A tyrosine at the start of a helix marks this site on a putative CheY response regulator from Deinococcus. Around it lie leucines, several acidic side chains and short stretches of loop. The binder was a nanobody.

Target sequence: MRPTLRILLLEPDPGDLLLVQEALSRHPAVAVTCCQCAADVLSALRDPDLTLPHLILMEPYLPKESGVDLIRTIKNDPRSGFIPLIALSSVDDMASVALAYSLGVSSYVLKPSTYKDFEARLDAMLNFWHFAGQHLPVAQ

Starting nanobody: QVQLVESGGALVQPGGSLRLSCAASGFTIGDYYMRWYRQAPGKEREWVAGMIGGTGLTSYEDSVKGRFTISRDDARNTVYLQMNSLKPEDTAVYYCNVRLRRSYWGQGTQVTVSS

All structures and effects came from comparing computed complexes, and none was measured. Numbering is sequential along each chain and follows no antibody scheme. Mutations were always in the binder, and each mutant was compared with the parent sequence, the best design up to that point. The starting nanobody could not be placed reliably on the target.

## Mutant 1: R99Y

R99Y exchanged a positive CDR3 side chain, with no assignable contacts, for an aromatic one. It was predicted to be detrimental to binding relative to the parent sequence. The mutant's position was also uncertain, so no contact explained the decline.

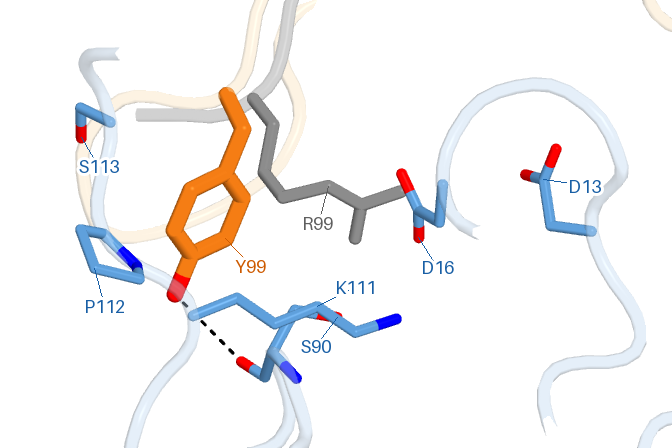
R99Y near target D13, D16 and K111, with the old side chain gray, the new one orange and target residues blue. Here and below, any dashes link polar atoms that lie close in one sampled model; some don't hold up in repeat predictions, and the text doesn't count them.

## Mutant 2: R35E

R35E reversed the charge of a CDR1 residue whose partners were unknown. Predicted binding trailed that of the parent sequence, and the complex remained unsettled. An added negative charge may have been a poor match for this acidic surface.

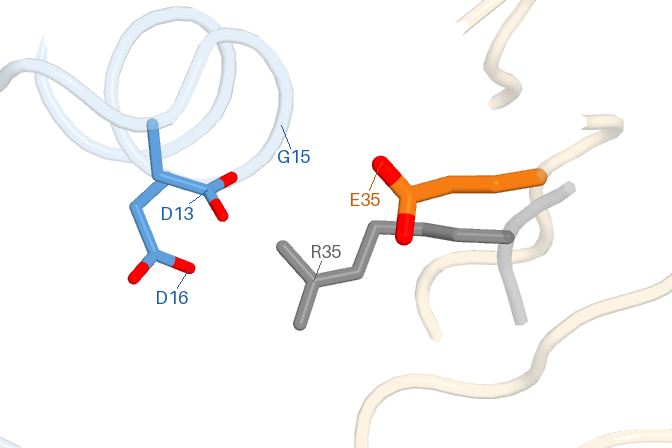
R35E near target D13, G15 and D16.

## Mutant 3: Y32F and T55Y

Y32F removed a hydroxyl in CDR1, and T55Y added a ring in CDR2. Neither original residue had a dependable contact. The modelled interface was worse than that of the parent sequence. No clear binding mode emerged, and the two effects could not be separated.

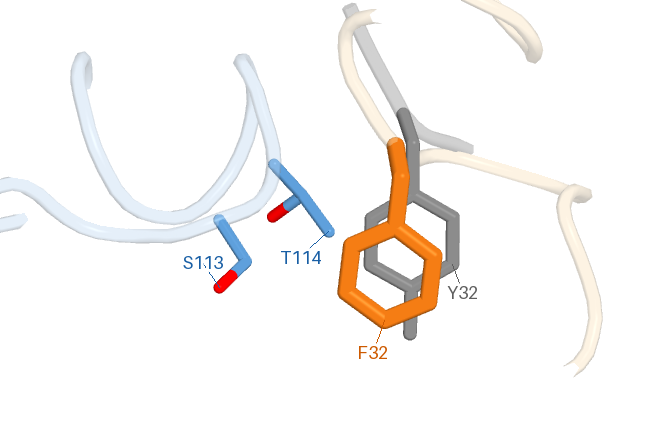
Y32F near target S113 and T114.

## Mutant 4: R101F

R101F replaced another CDR3 arginine, likewise without known partners, with a hydrophobic ring. Predicted binding went down. The model still could not seat the nanobody, leaving the cause open.

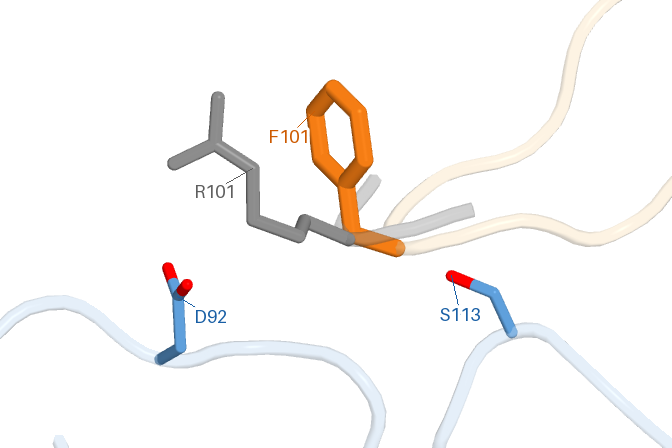
R101F near target D92 and S113.

## Mutant 5: R99S

R99S put a small polar residue in place of the CDR3 arginine, whose contacts were still undefined. It was computed to be unfavorable for binding and gave no trustworthy complex. Since a large and a small replacement had both fared worse, the lost charge was a plausible common cause.

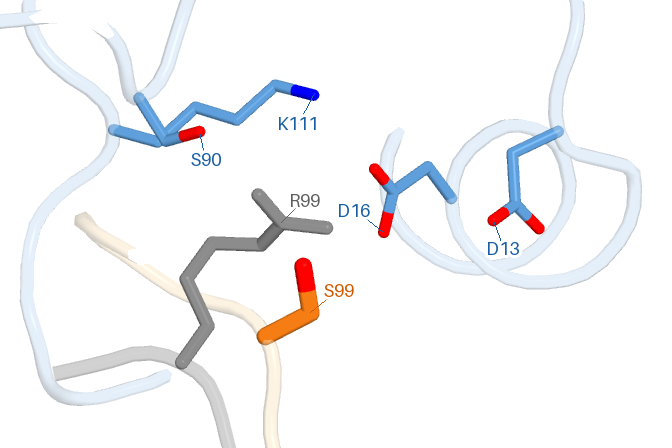
R99S near target D13, D16, S90 and K111.

## Mutant 6: R35L

R35L made this CDR1 position, still without assigned partners, hydrophobic. The expected affinity was lower, and the placement stayed uncertain. Together with R35E, this suggested that the arginine itself was useful. None of the mutations so far was kept.

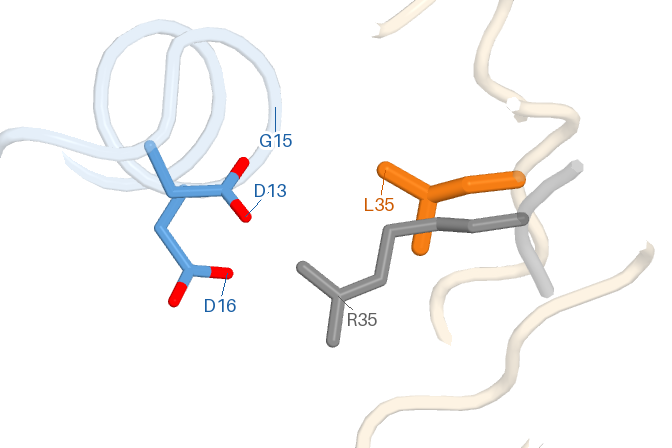
R35L near target D13, G15 and D16.

## Mutant 7: Y33V and S103Y

Y33V shrank a CDR1 side chain, and S103Y enlarged one in CDR3. Neither old residue had an established contact. The pair was predicted to be highly beneficial for binding, and the mutant became the parent sequence.

The nanobody now had a well-defined position. Its V33 sat against target G15 and L19, while its Y103 lay against target D13 and hydrogen-bonded to D16. Glycine leaves a helix surface open to close approach, and a compact valine may have fitted there better than tyrosine. Neither mutation was tested alone, so the credit belonged to the pair.

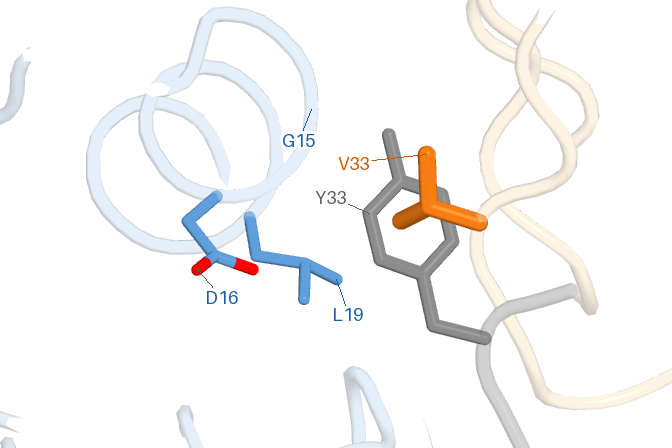
Y33V near target G15, D16 and L19.

## Mutant 8: R99E

R99E reversed a charge within the new interface. Binder R99 had formed a salt bridge with target D16, hydrogen-bonded to the backbone of P112 and rested against K111, despite their like charges. Predicted binding fell far behind that of the parent sequence, and the mutation was dropped.

The defined complex was lost. Glutamate might have complemented target K111, but it would repel D16 and could not donate the hydrogen bond. Those arginine interactions probably mattered more than the nearby lysine.

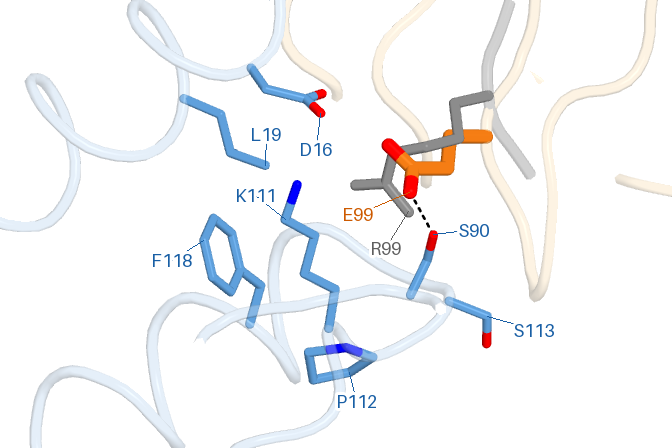
R99E near target D16, K111 and P112.

## Mutant 9: T55V

T55V swapped a hydroxyl for a methyl group in CDR2, where the threonine had leaned on target Y115. The modelled interface was about as good as that of the parent sequence, which was retained.

Valine kept the Y115 contact, and framework E44 of the binder came against target K64. Threonine and valine are similar in shape, so the hydroxyl apparently contributed little.

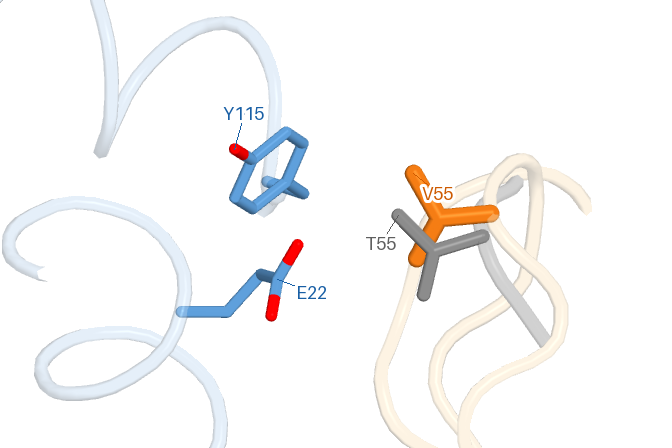
T55V near target E22 and Y115.

## Mutant 10: G50F and R99Q

G50F added a ring at a CDR2 glycine that had only grazed target L18. R99Q neutralized the arginine that engaged target D16, K111 and P112. Predicted binding dropped sharply, and both mutations were discarded.

The nanobody no longer docked convincingly. Glutamine could not form the salt bridge, consistent with the other losses at position 99. The phenylalanine might also have crowded the interface, so the cause remained ambiguous.

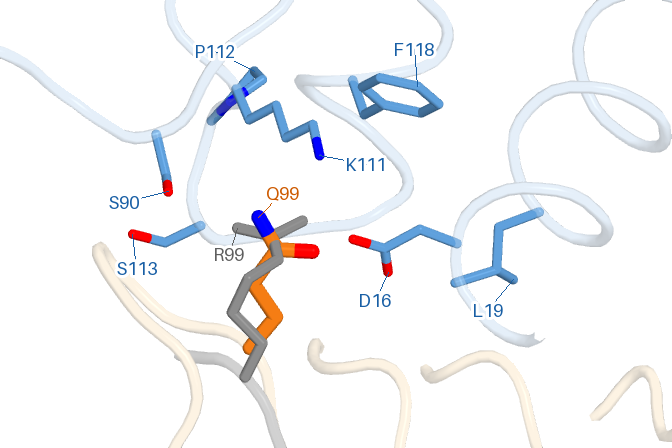
R99Q near target D16, K111 and P112.

## Mutant 11: G30S

G30S added a small side chain at a CDR1 position with no persistent target contact. It was computed to be favorable for binding and was carried into the parent sequence.

S30 only brushed target Y115, but neighboring binder D31 gained a backbone-to-backbone hydrogen bond with that tyrosine. Binder Y103 lost its hydrogen bond to target D16. Serine is less flexible than glycine, and it may have helped by holding CDR1 in a shape suited to backbone pairing.

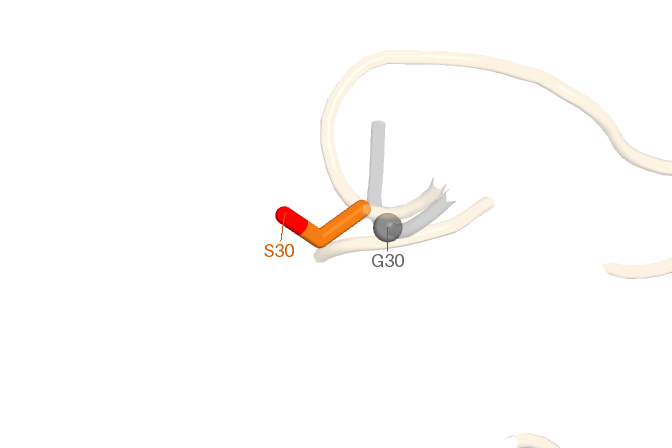
G30S, with no target residue close enough to be drawn.

## Mutant 12: Y103M

Y103M replaced the CDR3 ring that lay against target D13 with a flexible chain. The expected affinity was essentially unchanged, and the parent sequence kept its tyrosine.

Methionine made only a glancing contact with D13. The ring therefore seemed dispensable in this background, although that did not establish what serine would have done.

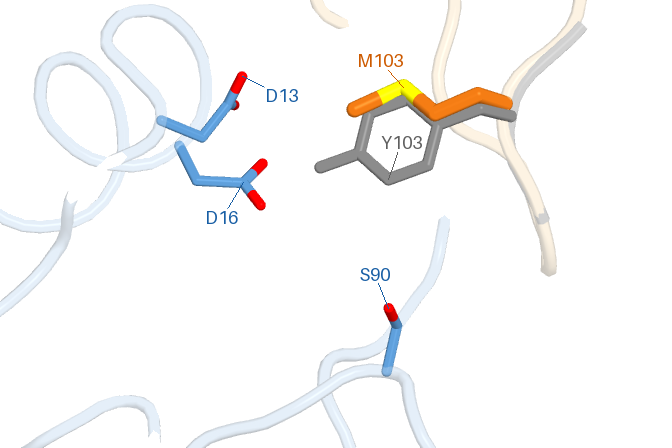
Y103M near target D13, D16 and S90.

## Mutant 13: T55K

T55K placed a long, positive side chain at the CDR2 position that touched target Y115. It was predicted to be beneficial for binding and joined the parent sequence.

K55 kept the Y115 contact, lay along target E22 and formed salt bridges with E22 and E119. It also approached the positive target R26, a cost that the glutamates apparently outweighed. Valine had changed little here, so the gain probably came from reach and charge.

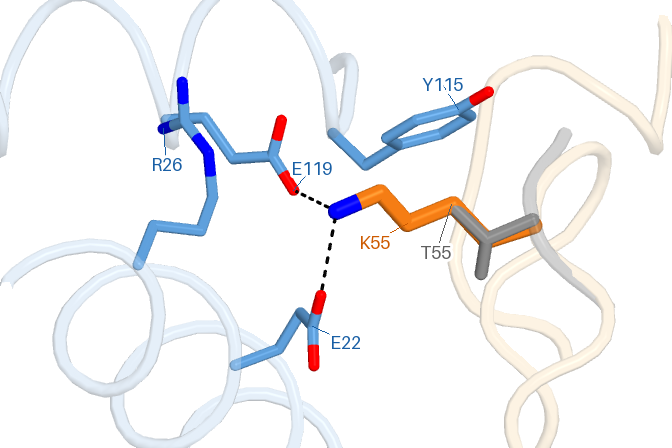
T55K near target E22, R26, Y115 and E119.

## Mutant 14: Y32M and G54R

Y32M removed the CDR1 ring that rested on target S113 and T114. G54R enlarged a CDR2 glycine that had lightly touched target Y115. Predicted binding lagged far behind that of the parent sequence, and the pair was not kept.

M32 still contacted S113 and T114, and R54 pressed against Y115. However, binder L100 and R101 lost their backbone hydrogen bonds to target S113, and binder R99 sat close to the like charge of target K111. Either mutation could have displaced CDR3.

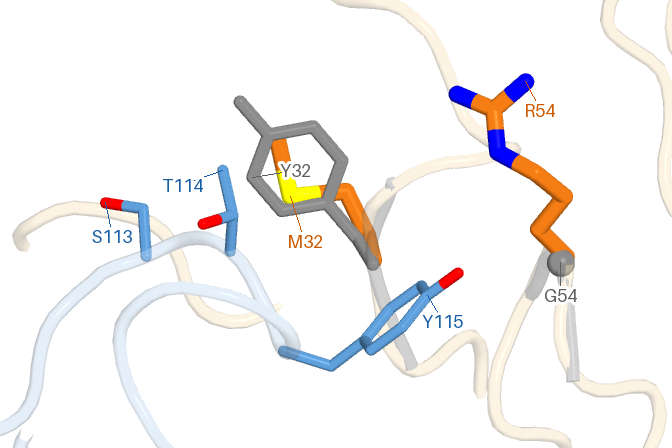
Y32M and G54R near target S113, T114 and Y115.

## Mutant 15: I52Y and T58P

Both I52Y and T58P fell in CDR2. I52 had nestled among target L18, L19, E22 and Y115, while T58 had skimmed L18. The modelled interface was much worse than that of the parent sequence, which stayed in place.

No reliable complex remained. Tyrosine may have been too large for the isoleucine's niche, or proline may have distorted the backbone. This mutant could not distinguish the two.

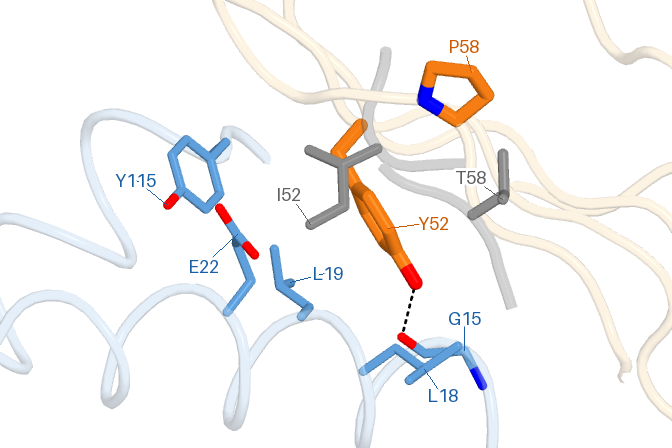
I52Y and T58P near target L18, L19, E22 and Y115.

## Mutant 16: Y32M and R35L

Y32M, at the residue touching target S113 and T114, was now combined with R35L. Binder R35 had formed salt bridges with target D13 and D16 and touched G15. Predicted binding went steeply down, and neither mutation was retained.

M32 kept its neighbors and L35 still met G15, but the salt bridges were gone, as was the backbone hydrogen bond from binder R101 to target S113. Losing the charge was a likely contributor, in line with the earlier position 35 mutants, though Y32M may have shared the blame.

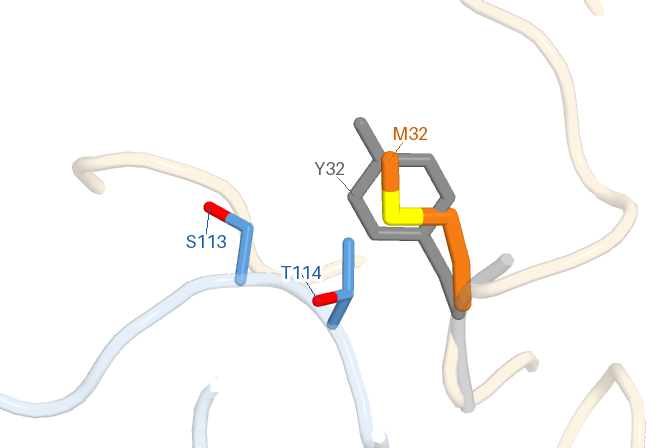
Y32M near target S113 and T114.

## Mutant 17: Y32A

Y32A cut the ring lying on target S113 and T114 back to a methyl group. It was computed to be strongly unfavorable for binding and was set aside.

A32 made no lasting target contact. Binder V33 lost touch with target G15, and binder L100 and R101 lost their backbone hydrogen bonds to S113. Binder Y103 regained its hydrogen bond to target D16, while binder R99 sat near the positive K111. This single mutation suggested that Y32 braced CDR3 against the target loop, a role methionine may also have filled poorly.

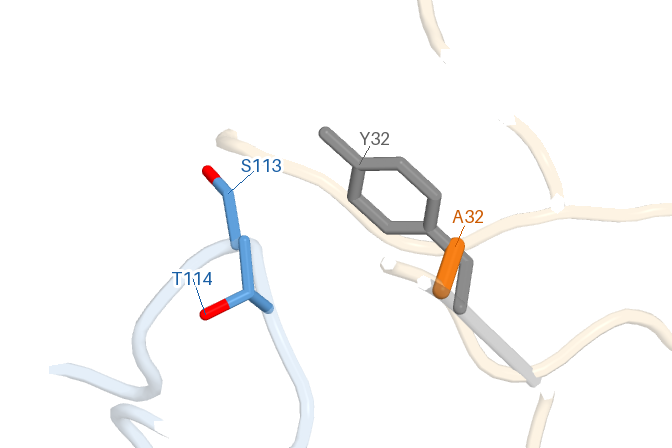
Y32A near target S113 and T114.

## What the target asks of a binder

The best design was mutant 13, carrying G30S, Y33V, T55K and S103Y. Its complex was confidently modelled, and its predicted binding far exceeded that of the start.

Final nanobody: QVQLVESGGALVQPGGSLRLSCAASGFTISDYVMRWYRQAPGKEREWVAGMIGGKGLTSYEDSVKGRFTISRDDARNTVYLQMNSLKPEDTAVYYCNVRLRRYYWGQGTQVTVSS

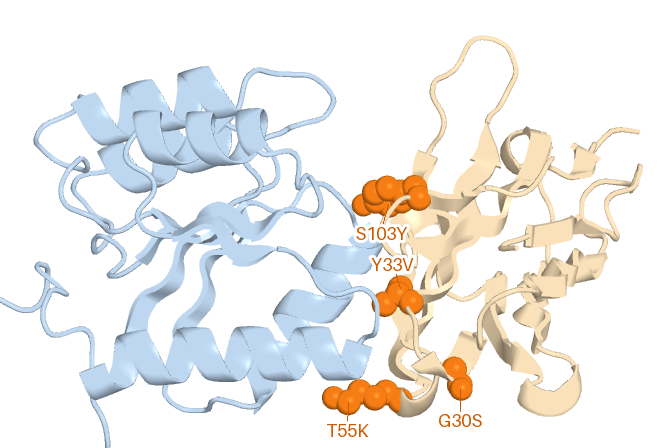
The whole final complex, with the target pale blue, the binder pale orange and the side chains that differ from the start as orange spheres.

The predictions favored positive side chains facing the target's acidic groups: binder R35 at D13 and D16, R99 at D16, K55 at E22 and E119, and R101 at D92. On the helical face around target G15, L18 and L19, the preferred design had compact hydrophobic residues, V33 and I52, although neither was varied alone.

Along the target's S113 to Y115 stretch, the predictions favored backbone hydrogen bonds from binder D31, L100 and R101, apparently supported by tyrosine at 32 and serine at 30. Position 103 accepted either tyrosine or methionine. Binder framework residues completed the modelled interface, with Y37 at target D13, W47 at P14 and E44 at K64.

The predictions argued against neutralizing or reversing the arginines at 35 and 99 and against removing the ring at 32. Bulky residues at 50, 52 and 54 and proline at 58 were also suspect, though each appeared only in a double mutant.